The starting design is an 89-residue helical minibinder that rests its second, third and fourth helices against a DUF2624 domain-containing protein from Bacillales. All structures and binding effects here are computed, not measured.

Target sequence: MNPFVQQFINQKLKTITVDELLKHAKNYNINLSQAEAAKIITILKAEKNISIDNDEQHRNIIKKIGKEVNVNLAKKANELLRQFKK

Starting design: SRKRARIARIERISGDLQAADPKRDLAGLEKAAREVLVTFGVPEHQQEFIAKELLEMFASDDPKTRQEAKNLLMTELGRQLRILREALA

Backbone model:
């Protein structure tokens, strides 16, 4: 992955807010409640040194979303990540 | 050489980016940011997302956020310049 893209996305993931996540979900036509977004932010913030290049970490985050939020959001998150990383 | 031409381009873009004032010329900053992403070789589908996020940072009322956007671009420009200069040494 391009080094600038890695740095930019990793920094955004560290600072992402509920409001930003809701904005992105609307842009992708994903129904995301404020409560669901808060749970996802909590999962992301629990990860030390989150990185767009850590495939095992992404699988663990997506599994947590499926277990703690819902399976359809986990499937959508996985597809969006795969498309972005192409 | 192509490396010297690329160095000159990066130095020119860096100067433009350092001199730009988000409050006076947001369109100029957008143009510079998009030129930088092309120069960095960012895949086209990622360029649009990143350019939009950078413009939101440049348009922020928070001067720390505006400076952070400049710093992200300047850091990578500096890295690319260092690599090119080492390749010529």
């Amino acid at each position: 992955m391009n080094p600038f893209v890695q740095q930019f996305i990793n920094q955004k993931l560290k600072t992402i807010t509920v409001d930003e996540l809701l904005k992105h979900a609307k842009n992708y036509n994903i129904n995301l409640s404020q409560a669901e977004a808060a749970k996802i932010i909590t999962i992301l913030k629990a990860e030390k040194n989150i990185s767009i290049d850590n495939d095992e970490q992404h699988r663990n985050i997506i599994k947590k979303i499926g277990k703690e939020v819902n399976v359809n959001l986990a499937k959508k998150a996985n597809e969006l990540l795969r498309q972005f990383k192409k | 050489s192509r490396k010297r031409a690329r160095i000159a381009r990066i130095e020119r873009i860096s100067g433009d980016l350092q001199a730009a004032d988000p409050k006076r010329d947001l369109a100029g900053l957008e143009k510079a940011a998009r030129e930088v992403l092309v120069t960095f070789g960012v895949p086209e589908h990622q360029q649009e997302f990143i350019a939009k996020e950078l413009l939101e940072m440049f348009a922020s009322d928070d001067p720390k956020t505006r400076q952070e956007a400049k710093n992200l671009l300047m850091t990578e420009l500096g890295r690319q310049l260092r690599i090119l200069r080492e390749a010529l040494a």

Binder Leu37, Phe40, Ile50, Leu54, Leu72 and Leu73 cover a hydrophobic patch formed by target Phe4, Val5 and Phe8, while binder His45, Gln46 and Phe49 meet target Phe84. This design is the first reference, and each variant is built on and compared with the reference of the moment.

Design 1 makes Lys52Glu in helix 3, where the lysine grazes target Asn27. With this variant, binding is expected to stay level, and the reference stands. The glutamate finds no steady partner, so charge here probably matters little.

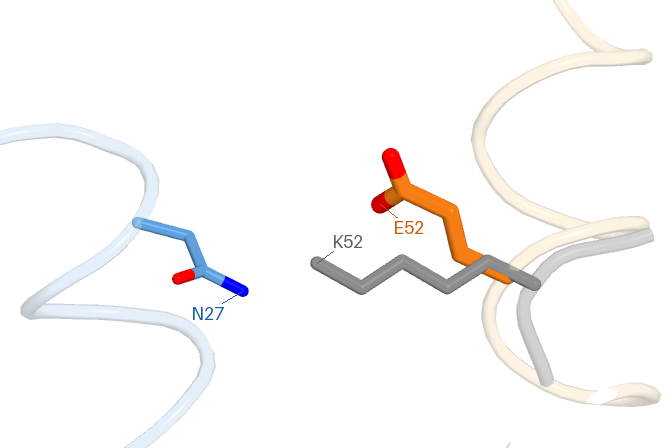
Lys52Glu beside target Asn27, with the old side chain gray, the new one orange and target residues blue. Only one of the repeated predictions is pictured each time, with dashes for its possible hydrogen bonds; some don't hold up in repeat predictions, and the text doesn't count them.

Design 2 makes Ile50Phe in helix 3, where the isoleucine lies against target Val5 and Phe8. The model suggests higher affinity, and this becomes the reference. The phenylalanine keeps both contacts and adds target Phe4 and Phe84. Its larger ring likely fills the space between the target's aromatic side chains.

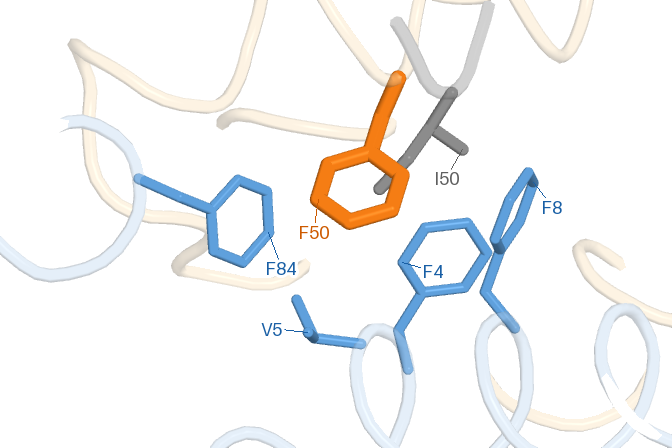
Ile50Phe among target Phe4, Val5, Phe8 and Phe84.

Design 3 is His45Tyr+Phe50Leu+Glu53Tyr. Flanking binder Phe50, His45 hydrogen-bonds to the backbone of target Phe84, and Glu53 forms a salt bridge with target Lys12. Should these mutations be made, recognition is predicted to deteriorate sharply. Leu50 reaches only target Phe8, and both tyrosines trade polar bonds for packing. Any of these losses could be responsible.

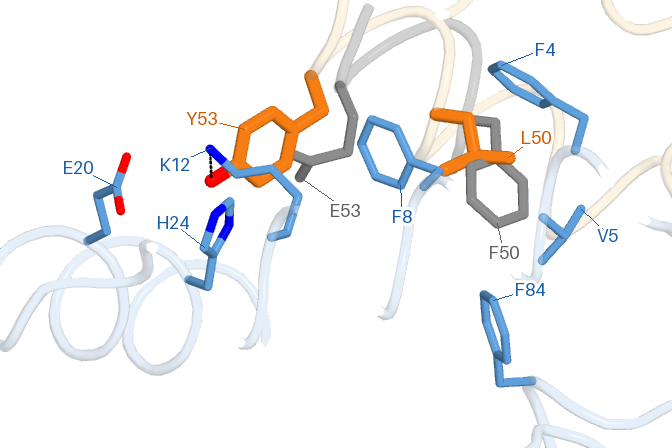
Glu53Tyr and Phe50Leu with target Phe8, Lys12, His24 and Phe84.

Design 4 is Gly41Lys+Glu68Asp+Leu73Phe. The loop glycine hydrogen-bonds to target Asn2, while in helix 4 Glu68 bonds to target Gln11 and Leu73 touches target Phe4. Binding is expected to decrease relative to the reference. Those contacts survive, but binder Phe50 loses target Phe4, perhaps because the new ring crowds the patch.

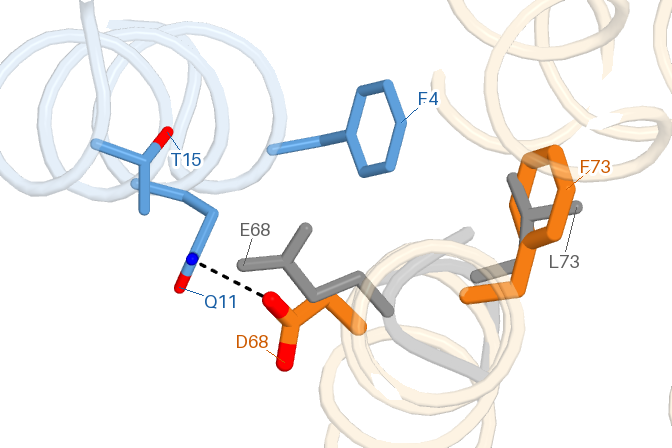
Glu68Asp and Leu73Phe with target Phe4, Gln11 and Thr15.

Design 5, Phe49Gln+Phe50Met, replaces two rings that touch target Phe84. The model puts affinity far lower than before. Gln49 only brushes target Tyr28, and Met50 retains target Phe4, Val5 and Phe8. Neither reaches target Phe84, which also loses its hydrogen bond from binder Gln46, so this side of the interface probably loosens.

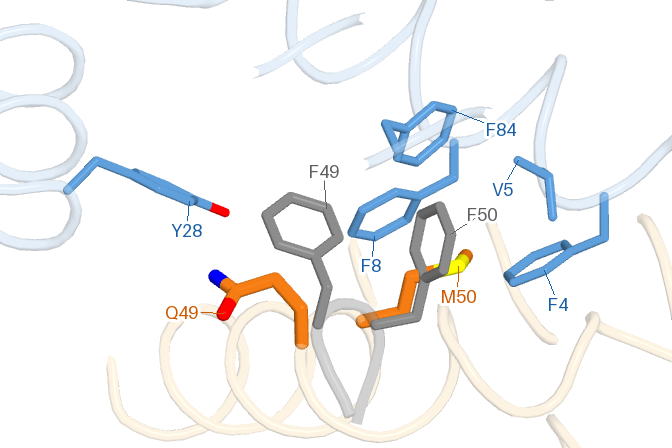
Phe49Gln and Phe50Met with target Phe4, Val5, Phe8, Tyr28 and Phe84.

Design 6 is Glu56Phe+Glu76Asp. Glu56 in helix 3 pairs with target Lys23, and Glu76 in helix 4 leans on target Phe4. With both changed, predicted recognition deteriorates greatly. Each position keeps its partner, but phenylalanine cannot form the salt bridge, and the shorter aspartate may cover the target's ring less well.

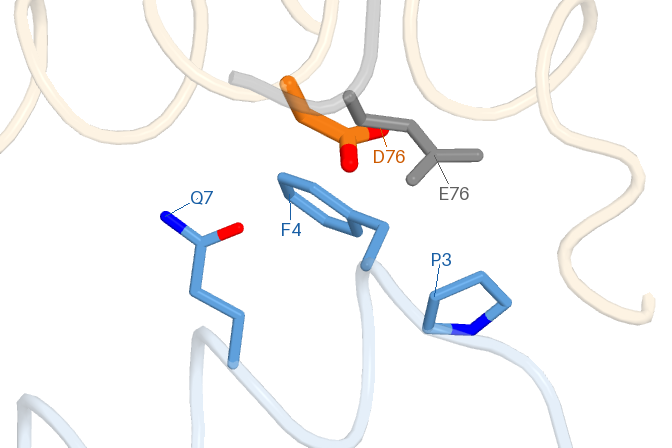
Glu76Asp near target Pro3, Phe4 and Gln7.

Design 7 is Leu55Met+Glu68Thr. Leu55 in helix 3 has no lasting target contact, and Glu68 hydrogen-bonds to target Gln11. Binding is expected to match the reference, which is retained. Met55 remains unengaged and Thr68 packs against that glutamine instead, suggesting the hydrogen bond is dispensable.

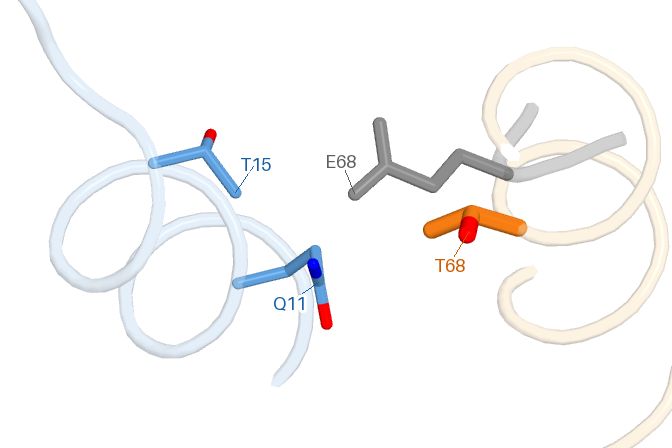
Glu68Thr near target Gln11 and Thr15.

Design 8, Leu54Ala, changes a helix 3 residue lying against target Phe4 and Phe8. The model suggests much lower affinity and cannot place the binder reliably. Alanine's methyl group likely leaves a gap beside the target's rings, and may also weaken the binder's own core.

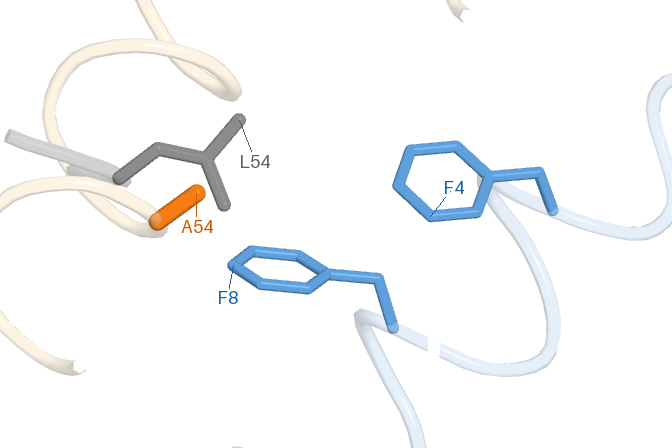
Leu54Ala with target Phe4 and Phe8.

Design 9, Glu76Arg, reverses a charge next to target Phe4. Should it be made, recognition is predicted to deteriorate severely. The arginine touches target Pro3 and Phe4, but binder Phe40, Phe50 and Leu54 all lose that ring. The long cationic side chain seems to disturb its neighbours' packing.

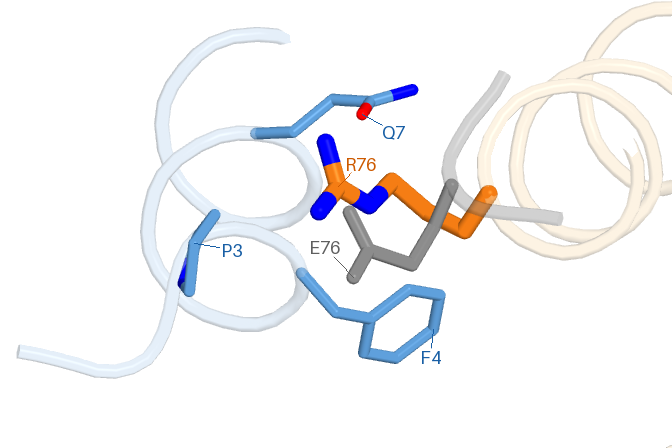
Glu76Arg near target Pro3, Phe4 and Gln7.

Design 10 is Val42Ile+Glu68Thr. The loop valine touches target Val5, and Glu68 bonds to target Gln11. Binding is expected to increase, and both mutations enter the reference. Ile42 now rests on target Asn2 and Thr68 on target Gln11, while binder His45 gains a hydrogen bond to the backbone of target Gln83 and packing against target Phe84. Since Glu68Thr appeared neutral in design 7, the bulkier isoleucine may be reseating the loop, though it is not tested alone.

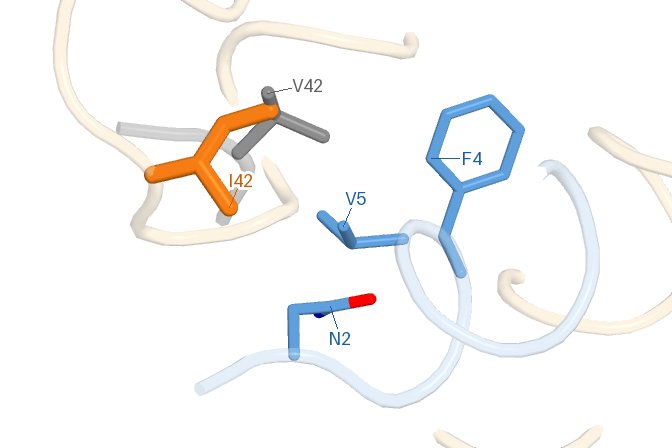
Val42Ile with target Asn2, Phe4 and Val5.

Design 11, Ile42Gln, replaces the isoleucine resting on target Asn2. The model suggests this leaves affinity lower than before. Glutamine only skims target Asn2 and Val5, so a branched nonpolar side chain appears to fit better than a flexible polar one.

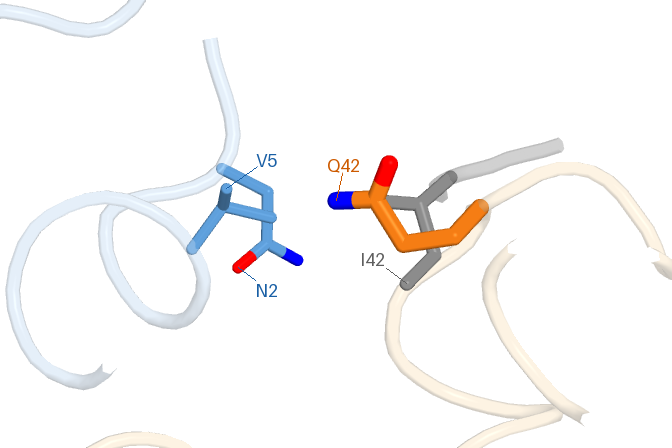
Ile42Gln with target Asn2 and Val5.

Design 12 is Val36Thr+Phe49Arg+Glu53Phe. Val36 in helix 2 has no steady partner, Phe49 touches target Phe84, and Glu53 pairs with target Lys12. With these mutations, predicted recognition falls steeply. Arg49 hardly reaches target Phe84, Phe53 meets target Phe8 and His24 without a salt bridge, and binder His45 releases target Gln83 and Phe84. The new aromatic packing apparently cannot offset these losses.

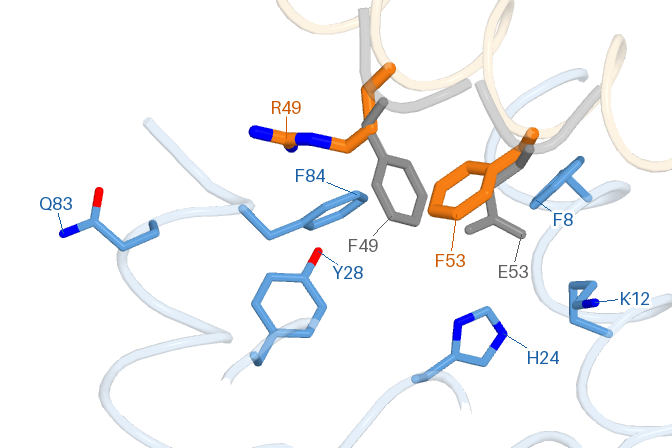
Phe49Arg and Glu53Phe with target Phe8, Lys12, His24 and Phe84.

Design 13 is Gln46Tyr+Glu53Tyr+Leu54Ile, all in helix 3. Gln46 bonds to the backbone of target Phe84, Glu53 pairs with target Lys12, and Leu54 touches target Phe8. Binding is expected to drop far below the reference. No dependable bound arrangement emerges, so contacts cannot explain the result, though two bulky tyrosines may be hard to accommodate.

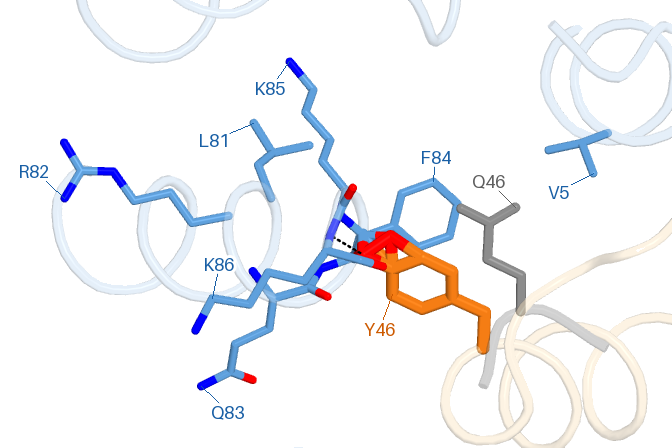
Gln46Tyr with target Val5 and Leu81 through Lys86.

Design 14 is Leu54Met+Leu72Ala+Glu76Met. Leu54 touches target Phe8, Glu76 touches target Phe4, and Leu72 in helix 4 spans both rings plus target Gln7 and Gln11. Modelled affinity is much lower than before. The binder's placement is uncertain, but removing the broad coverage of Leu72 is one plausible cause.

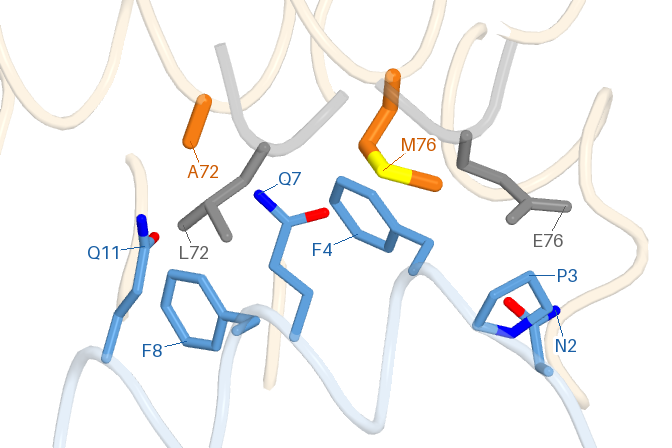
Leu72Ala and Glu76Met with target Phe4, Gln7, Phe8 and Gln11.

Design 15, Ala27Glu+Val36Ser+Leu77Gln, alters positions in helices 2 and 4 that lack stable target contacts. Should these be made, recognition is predicted to continue essentially unaltered, so the reference stays. The replacements also remain clear of the target, which probably explains the tolerance.

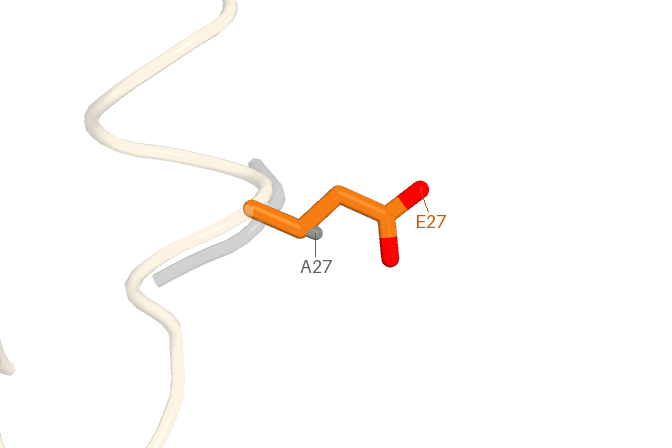
Ala27Glu, with no target residue near enough to draw.

Design 16 makes Gln80Met in helix 4, where the glutamine has no persistent partner. Binding is expected to stay level, and the mutation is not kept. Binder Glu76 picks up target Pro3, but the methionine seems too peripheral to contribute.

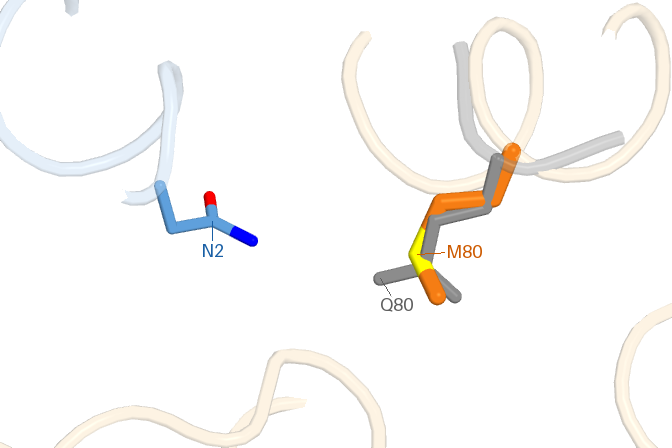
Gln80Met near target Asn2.

Design 17 is Arg9Glu+Val36Ser+Pro43Lys. Arg9 in helix 1 and Val36 do not engage the target, while Pro43 in the loop grazes target Lys86. The model suggests higher affinity, and this becomes the reference. Lys43 hydrogen-bonds to the backbone of target Lys85 and Lys86 and packs against the latter. Its reach and donor groups, which proline lacks, offer a likely explanation, although Glu9 and Ser36 could contribute without touching the target.

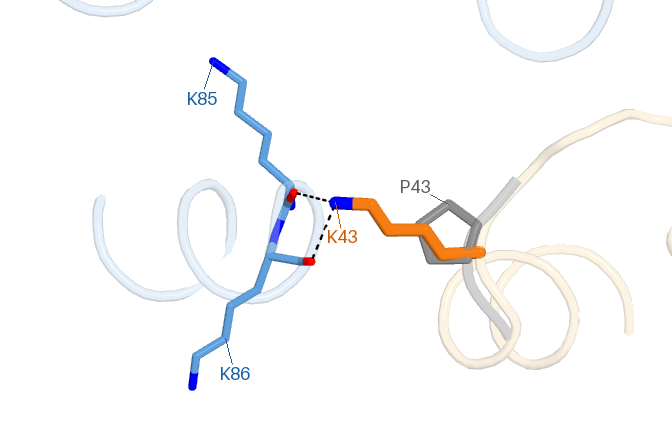
Pro43Lys with target Lys85 and Lys86.

Design 17 is the best overall. It carries Arg9Glu+Val36Ser+Val42Ile+Pro43Lys+Ile50Phe+Glu68Thr and is predicted to bind far better than the start, with a confidently modelled interface.

Final sequence: SRKRARIAEIERISGDLQAADPKRDLAGLEKAARESLVTFGIKEHQQEFFAKELLEMFASDDPKTRQTAKNLLMTELGRQLRILREALA

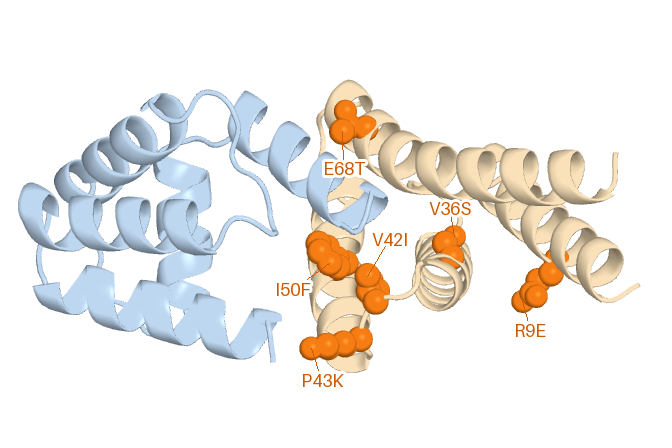
The final complex, with the target pale blue, the binder pale orange and side chains that differ from the start as orange spheres.

The predictions favor a binder that encloses target Phe4, Val5, Phe8 and Phe84 in fitted hydrophobic side chains, with aromatic rings at binder positions 49 and 50 and leucines at 54 and 72. Around that centre they favor isoleucine at 42 and hydrogen-bond donors (Lys43, His45 and Gln46) facing the backbone at the end of the target chain. They also favor keeping Glu53 and Glu56 opposite target Lys12 and Lys23, although support for these polar contacts, and for Phe49 and Leu72, comes from combined mutations. They argue against alanine at 54, arginine at 76, glutamine at 42, and combinations that exchange salt bridges for aromatic bulk or pull the binder away from target Phe84.